The target was a glutaredoxin family protein from an unclassified Arthrobacter; the sequence used may be just one domain of it. The binder was a nanobody (VHH), docked against a helix and the loops around it.

Target sequence: MTGAVEVFCRTGCGKCSAVRRWLAGLGHPVRMHDVTRDPEAAKRLAELGFTTLPALLTPDGRASAGSDPRTLADQLPMLKTARTDTEPGAPR

Starting nanobody, numbered sequentially rather than by an antibody scheme: EVQLVESGGGQVETGGSLRLSCQASGSTDDIIFRAWFRQRPGKEREFVATINFSGDLTTYGSSVKGRFTISRDNAKSTVYLQMNSLKPEDTAVYYCYAFSTTGSSWGQGTQVTVSS

Predicted structure:
């Protein structure tokens, strides 16, 4: 399953912006969900049981909350440096 | 931190109505959205309704849409759940929920029993 990392955020969240930039730097597409402005996002966040923002859902179905890259990479295997940014045959 | 207290539960006949209330105290200005969940006997907790802080954006679980209405009164730090056309399958413990910038909070729950 390939797809965007889903990031649940709120209006005015600097940590959420930092996480978005970090994920983009790893080469992951990102879909942002603003729970302030989207009641379906608020519903999904509450159903997932997270208590803080940002909260992340990776395409493999795993979810974690926080803004620290090391903590997130430990909890979300798709975000570890094992994703080396190389496609087969990618130029340098 | 936010504390939540539900009230308004009770027993009602099929087709009847109840209005639940959930009053928040503590850091209520930090609330981003409020919600209602329920836990039916033998089932996992399920979503019922949500409302954002400004009160203009709502959504509902499919089993209650059209029958239940969430609303809020920020002056009283209270959200409501108006439950109409009640059915036996609406029998559950209803929990209110608040999500804030510093965390989330659950109420202790209020029992709603719908008799046939």
């Amino acid at each position: 399953m390939t797809g965007a990392v889903e990031v649940f955020c709120r209006t005015g969240c600097g940590k959420c912006s930092a996480v978005r930039r970090w994920l983009a730097g790893l080469g992951h597409p990102v879909r942002m969900h603003d729970v302030t402005r989207d009641p379906e996002a608020a519903k999904r966040l509450a159903e997932l049981g997270f208590t803080t923002l940002p909260a992340l859902l990776t395409p493999d179905g795993r979810a974690s909350a926080g803004s620290d890259p090391r903590t997130l990479a430990d909890q979300l295997p798709m975000l570890k440096t094992a994703r080396t940014d190389t496609e087969p045959g990618a130029p340098r | 931190e936010v504390q939540l207290v539900e009230s308004g539960g009770g027993q009602v006949e099929t087709g009847g109505s109840l209005r639940l209330s959930c009053q928040a105290s503590g850091s209520t200005d930090d609330i981003i959205f409020r919600a209602w969940f329920r836990q039916r006997p033998g089932k996992e907790r399920e979503f019922v309704a949500t409302i954002n802080f400004s009160g203009d954006l709502t959504t509902y679980g499919s089993s209650v849409k059209g029958r239940f209405t969430i609303s809020r009164d920020n002056a009283k730090s209270t959200v409501y759940l108006q439950m109409n056309s009640l059915k036996p399958e609406d029998t559950a413990v209803y929990y209110c929920y608040a999500f804030s910038t510093t965390g989330s909070s659950w109420g202790q729950g209020t029992q709603v029993t719908v008799s046939s």

The site comprised the target's helical stretch from Pro39 to Glu47, the loop from Val35 to Asp38, the loop from Phe50 to Leu53, and Arg10. All structures and binding changes came from a model's predictions, and none was measured. Each mutant was compared with its parent, the best design up to that point.

## Position 99

The first mutant had tyrosine in place of Phe99, a CDR3 residue that lay against the target's Leu45, Thr51, Thr52 and Leu53. Of the two designs, the parent was predicted to be by far the better binder. The mutant could not be placed reliably on the target. Tyrosine adds only a hydroxyl, so this patch may have lacked room or a polar partner for it.

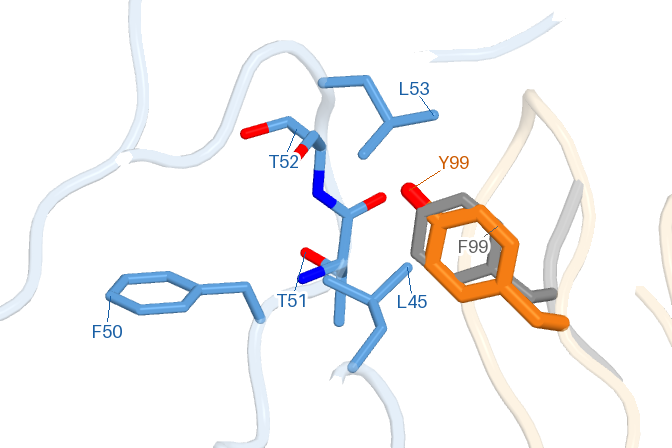
Tyrosine (orange) in place of Phe99 (gray), with the target's Leu45, Phe50, Thr51, Thr52 and Leu53 (blue). Each close-up shows one of several predicted models, with close polar atoms joined by dashes; the text counts only contacts that most of the models share.

## Positions 52, 97 and 104

This mutant had lysine in place of Asn52 in CDR2, and leucine in place of both Tyr97 and Ser104 in CDR3. Asn52 had grazed the target's Thr36, while Tyr97 met its Ala46 and Ser104 its Thr51. Predicted association was strongly disfavored relative to the parent. No dependable binding mode emerged, and the loss could not be assigned to any one mutation.

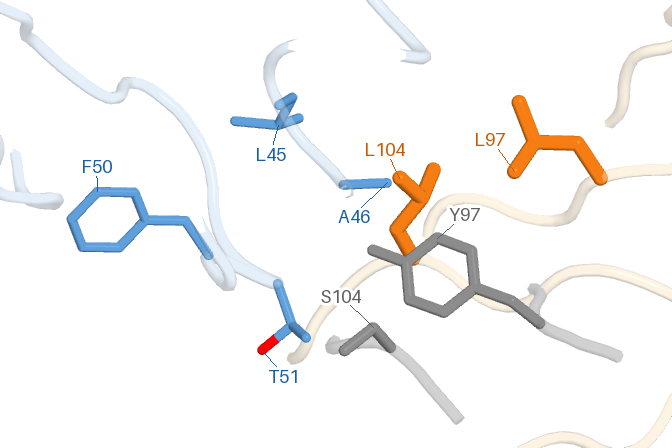
Leucine in place of Tyr97 and Ser104, with the target's Leu45, Ala46, Phe50 and Thr51.

## Position 103

Aspartate went in place of Gly103, a CDR3 residue that only brushed the target's Thr51. Following this mutation, the complex showed impaired binding in the model. Asp103 also brushed Thr51, and the binder's Tyr97 gained a hydrogen bond to the backbone of target Phe50. These contacts did not explain the decline; the loop may have needed glycine's flexibility.

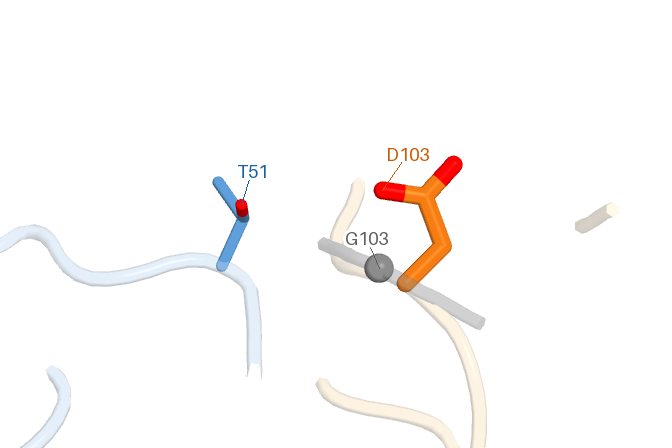
Aspartate in place of Gly103, with the target's Thr51.

## Position 104

Next came aspartate in place of Ser104, which rested on the target's Thr51. The parent was much the better predicted binder of the pair. The mutant's placement was uncertain, perhaps because a carboxylate is costly to shield from water with no positive partner at hand.

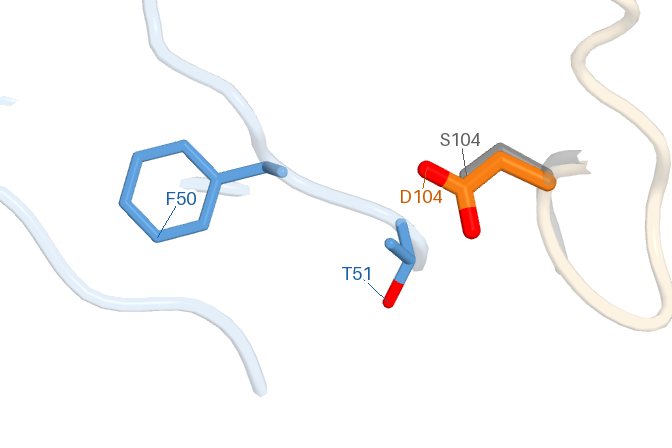
Aspartate in place of Ser104, laid onto the parent's pose, with the target's Phe50 and Thr51.

## Positions 97, 99 and 104

This mutant combined phenylalanine in place of Tyr97, alanine in place of Phe99 and aspartate in place of Ser104. The old residues had covered the target's Leu45, Ala46 and Thr51 to Leu53. Its computed association was heavily disfavored, and no reliable complex was found. Asp104 had already done as much alone, so the other mutations could not be judged.

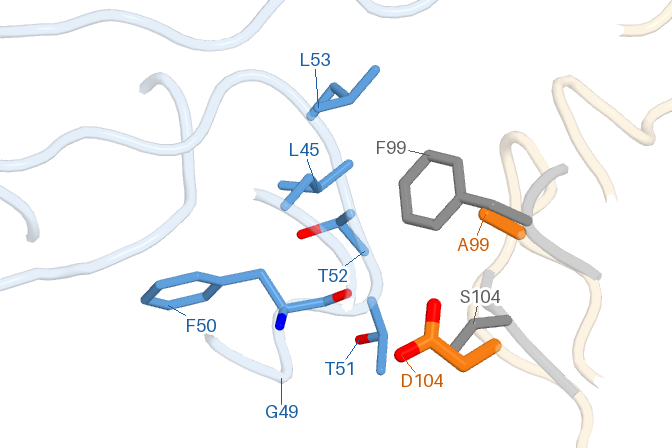
Alanine in place of Phe99 and aspartate in place of Ser104, laid onto the parent's pose, with the target's Leu45 and Gly49 to Leu53.

## Position 52

Glutamine went in place of Asn52, which had only skimmed the target's Thr36. After this mutation, the modelled complex showed improved binding, and the mutant became the parent. Gln52 hydrogen-bonded to the backbone of target Val35 and Thr36 and leaned on Pro39, although the binder's Leu57 lost contact with target Arg37. The extra methylene probably let the side chain reach a surface that asparagine fell short of.

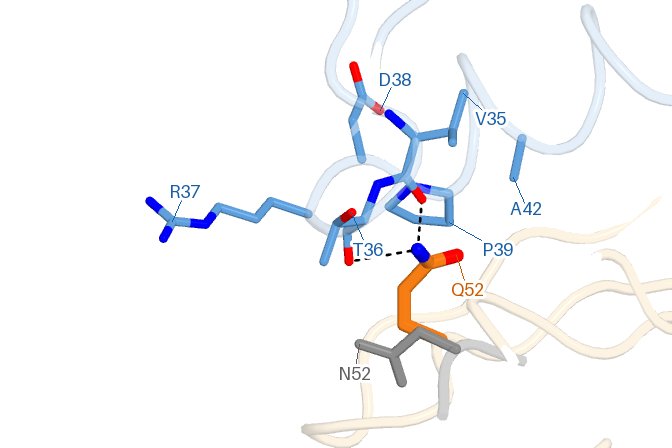
Glutamine in place of Asn52, with the target's Val35 to Pro39 and Ala42.

## Positions 32, 50 and 59

This mutant had phenylalanine in place of Ile32, serine in place of Thr50 and valine in place of Thr59. In CDR1, Ile32 had touched the target's Arg10, Val35 and Thr36. In CDR2, both threonines met target Pro39, and Thr59 also touched Lys43 and hydrogen-bonded to Glu40.

The parent was the better predicted binder by a wide margin, and the mutant had no trustworthy placement. Valine cannot make threonine's hydrogen bond, serine offers less packing surface and phenylalanine needs more room; any of these could have contributed.

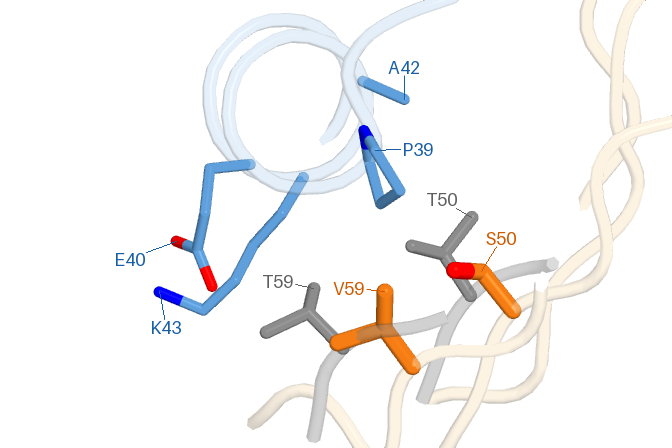
Valine in place of Thr59 and serine in place of Thr50, with the target's Pro39, Glu40, Ala42 and Lys43.

## Position 57

Valine went in place of Leu57, a CDR2 residue resting on the target's Pro39. Association was predicted to be sharply disfavored relative to the parent. The model could not settle on a complex. One modest contact hardly explained so large a loss, though valine's branching next to the backbone may have disturbed CDR2.

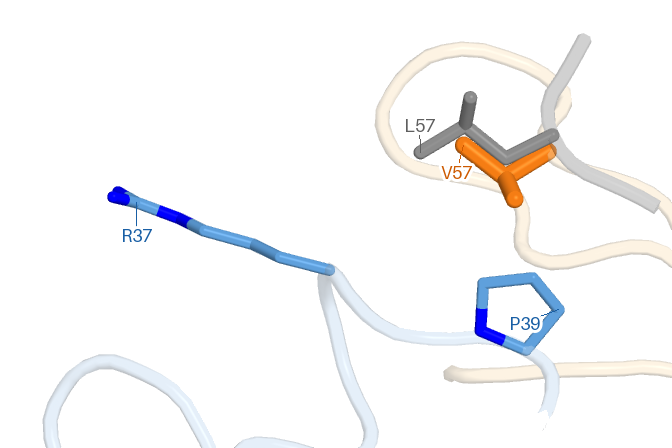
Valine in place of Leu57, laid onto the parent's pose, with the target's Arg37 and Pro39.

## Position 99

This mutant had isoleucine in place of Phe99, whose ring spanned the target's Leu45 and Thr51 to Leu53. The complex showed severely impaired binding in the prediction, with no credible arrangement of the partners. Since isoleucine is also hydrophobic, the patch apparently needed the ring's size or flat shape too.

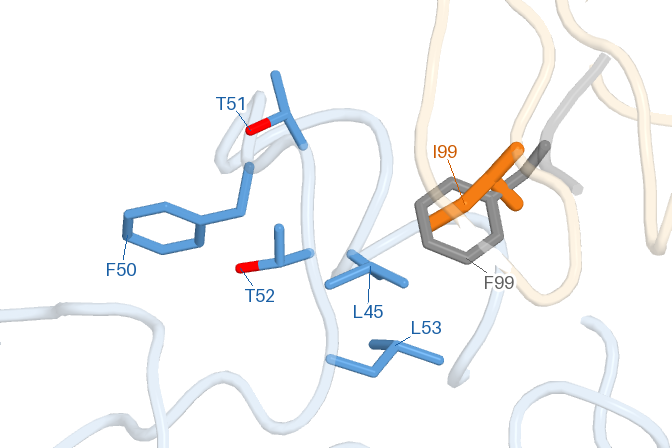
Isoleucine in place of Phe99, with the target's Leu45 and Phe50 to Leu53.

## Position 32

Histidine went in place of Ile32, which sat against the target's Arg10, Val35 and Thr36. Of the two, the parent was expected to bind far better. The mutant could not be docked with confidence. A rigid, polar ring was probably a poor match for a spot that an aliphatic side chain had filled.

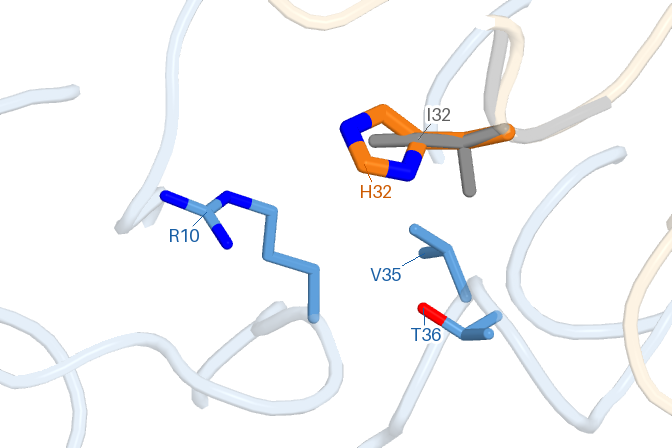
Histidine in place of Ile32, laid onto the parent's pose, with the target's Arg10, Val35 and Thr36.

## Position 52

Leucine went in place of Gln52, which had touched the target's Pro39 and hydrogen-bonded to the backbone of its Val35 and Thr36. Predicted association was favored over the parent, and Leu52 was carried forward. Leucine gave up the hydrogen bonds and nestled against target Arg37, Asp38 and Pro39. Both gains at this position suggested that filling the space beside Pro39 mattered more than polar bonding.

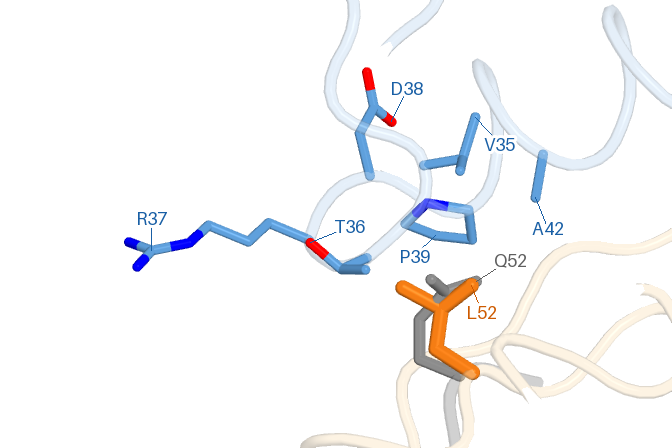
Leucine in place of Gln52, with the target's Val35 to Pro39 and Ala42.

## Position 33

This mutant had aspartate in place of Phe33, a CDR1 residue covering the target's Val35, Ala42, Leu45 and Ala46. Following the mutation, computed binding was greatly impaired, and no convincing complex remained. The likely cause was trading a large nonpolar ring for a small charged group on an entirely hydrophobic patch.

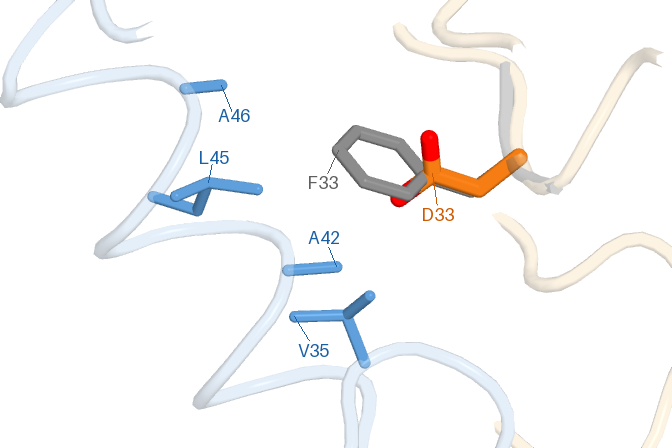
Aspartate in place of Phe33, laid onto the parent's pose, with the target's Val35, Ala42, Leu45 and Ala46.

## Positions 57, 97 and 101

This mutant had alanine in place of Leu57, leucine in place of Tyr97 and arginine in place of Thr101 in CDR3. The old residues had met the target's Pro39, Ala46 and Arg10, respectively. Neither design was predicted to be the better binder, so the parent stayed.

Ala57 still touched Pro39 and Arg101 still touched Arg10, while Leu97 only grazed Ala46. Shortening residue 57 was tolerated in this setting, so valine's earlier effect probably reflected its shape or the different parent.

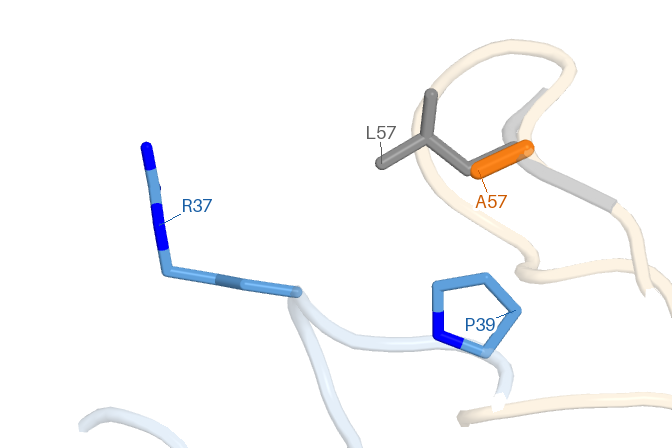
Alanine in place of Leu57, with the target's Arg37 and Pro39.

## Positions 32, 53 and 55

This mutant had leucine in place of Ile32, serine in place of Phe53 and threonine in place of Gly55. Ile32 had touched the target's Arg10, Val35 and Thr36; the other two, in CDR2, had no lasting contact. Its modelled association was favored over the parent, and all three mutations were kept.

Leu32 stayed on Arg10 and Thr36 but left Val35. The binder's Ser53 made no persistent contact, its Thr55 brushed target Thr36, and its unchanged Ser54 gained a hydrogen bond to that residue's backbone. CDR2 may have settled more snugly, but no single mutation could be credited.

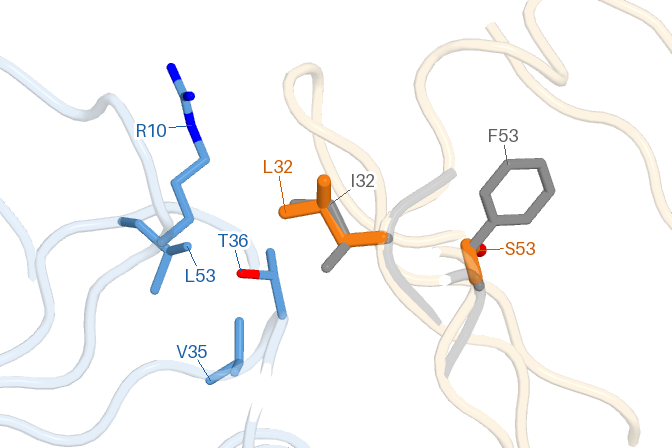
Leucine in place of Ile32 and serine in place of Phe53, with the target's Arg10, Val35, Thr36 and Leu53.

## Position 54

Lysine went in place of Ser54, the CDR2 residue hydrogen-bonded to the backbone of target Thr36. The complex showed essentially unchanged binding in the model, and the parent was retained. Lys54 made no stable contact, which suggested that the hydrogen bond contributed little and was unlikely to explain the preceding gain alone.

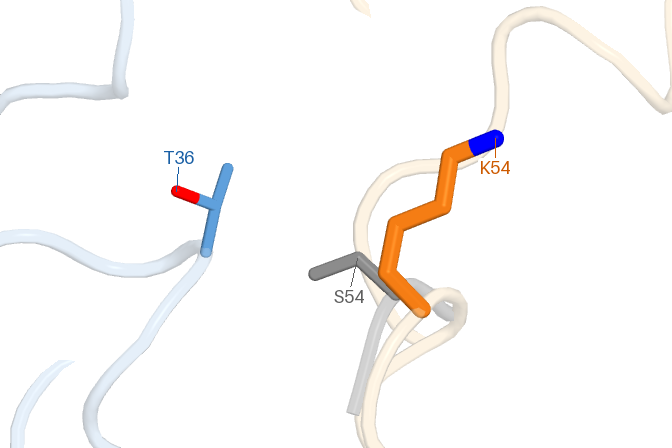
Lysine in place of Ser54, with the target's Thr36.

## Position 56

This mutant had glycine in place of Asp56, a CDR2 residue with no regular target contact. Neither design came out ahead in predicted binding, and Asp56 stayed. Glycine did not engage the target either, as expected of a position outside the interface.

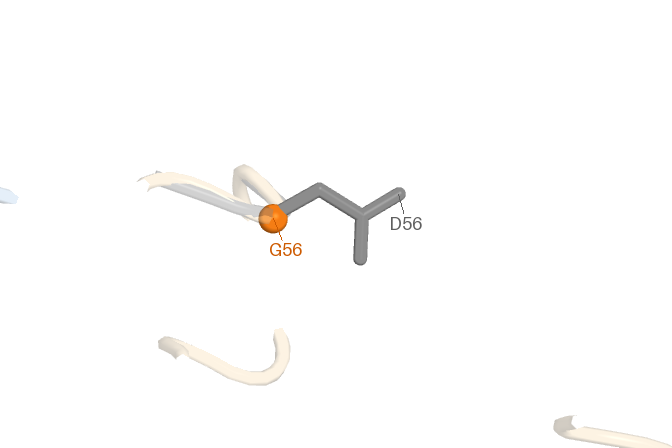
Glycine in place of Asp56, with no target residue near enough to be drawn.

## Position 101

Aspartate went in place of Thr101, which lay against the target's Arg10. Computed association was on par with the parent, which was kept. Asp101 formed a salt bridge with Arg10, but such pairs often gain little once the cost of shedding water is paid. With arginine also tolerated in combination, charge seemed to matter little here.

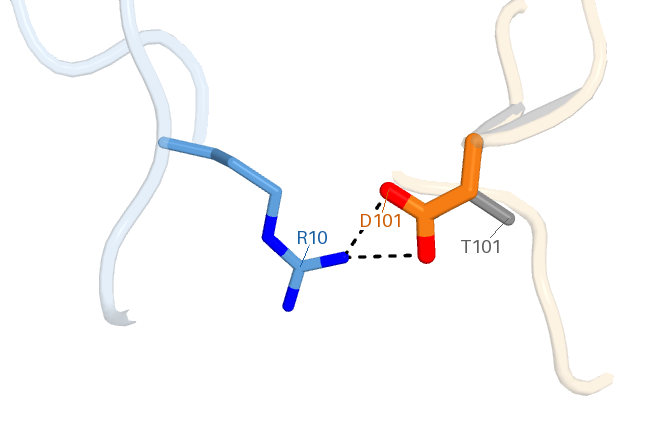
Aspartate in place of Thr101, with the target's Arg10.

## Positions 54, 101 and 104

This mutant combined lysine in place of Ser54, aspartate in place of Thr101 and isoleucine in place of Ser104. The old residues had met the target's Thr36, Arg10 and Thr51, respectively. Predicted binding was about unchanged, and none of the mutations was carried forward.

Lys54 again lost contact, Asp101 again paired with Arg10, and Ile104 rested on Thr51. The first two had been neutral alone, so position 104 apparently accepted a larger nonpolar residue, pointing to charge rather than size as aspartate's problem there.

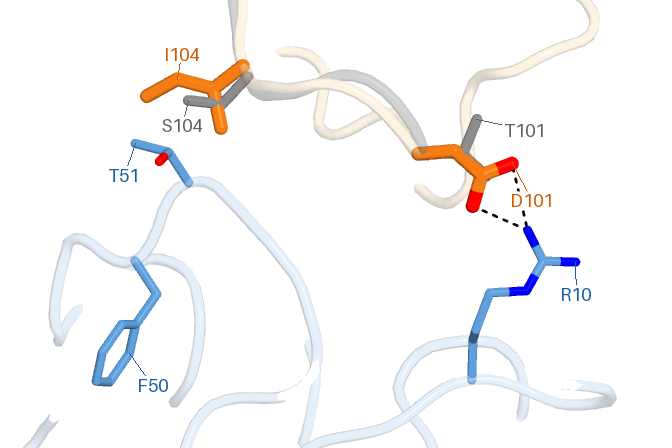
Isoleucine in place of Ser104 and aspartate in place of Thr101, with the target's Arg10, Phe50 and Thr51.

## Position 99

Threonine went in place of Phe99, which still covered the target's Leu45 and Thr51 to Leu53. Of the two, the parent was by far the stronger predicted binder. Thr99 just reached Leu45 and lost the other contacts, probably being too small and polar to stand in for the ring.

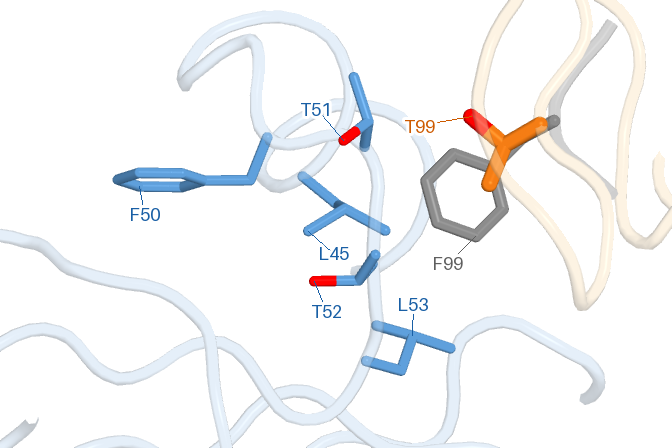
Threonine in place of Phe99, with the target's Leu45 and Phe50 to Leu53.

## The resulting design

The best design overall had leucine in place of both Ile32 and Asn52, serine in place of Phe53 and threonine in place of Gly55. It was predicted to bind far better than the starting nanobody, with a confidently modelled interface.

Final sequence: EVQLVESGGGQVETGGSLRLSCQASGSTDDILFRAWFRQRPGKEREFVATILSSTDLTTYGSSVKGRFTISRDNAKSTVYLQMNSLKPEDTAVYYCYAFSTTGSSWGQGTQVTVSS

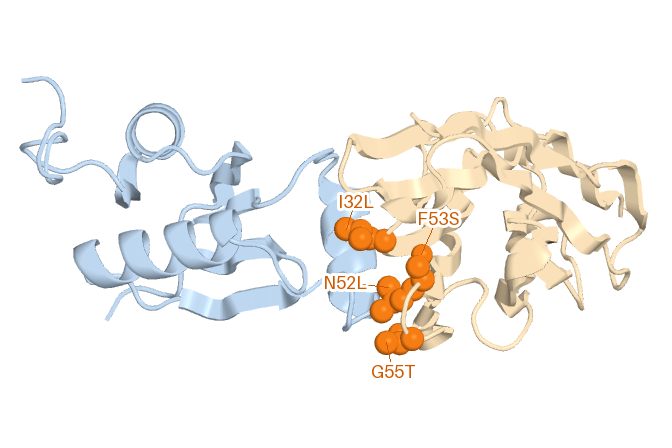
The final complex, with the target in pale blue, the binder in pale orange and side chains that differ from the start as orange spheres.

## What this target wanted from a binder

The predictions favored a hydrophobic core, with the binder's Phe33 on the target's Val35, Ala42, Leu45 and Ala46, and its Phe99 on Leu45 and Thr51 to Leu53. Even tyrosine and isoleucine were poor substitutes at 99. Beside target Pro39, binder position 52 did best with leucine, followed by glutamine and then asparagine. Position 32 suited an aliphatic side chain, either isoleucine or leucine.

The binder's Thr50 and Thr59 stayed on the start of the helix, with Thr59 hydrogen-bonded to target Glu40, and framework Phe37 and Phe47 lay farther along it. None of these was tested alone. Binder positions 54, 56 and 101 tolerated change, and a salt bridge to target Arg10 brought no predicted gain.

The predictions argued against aspartate at binder positions 33, 103 and 104, histidine at 32, valine at 57, and every replacement tried for Phe99.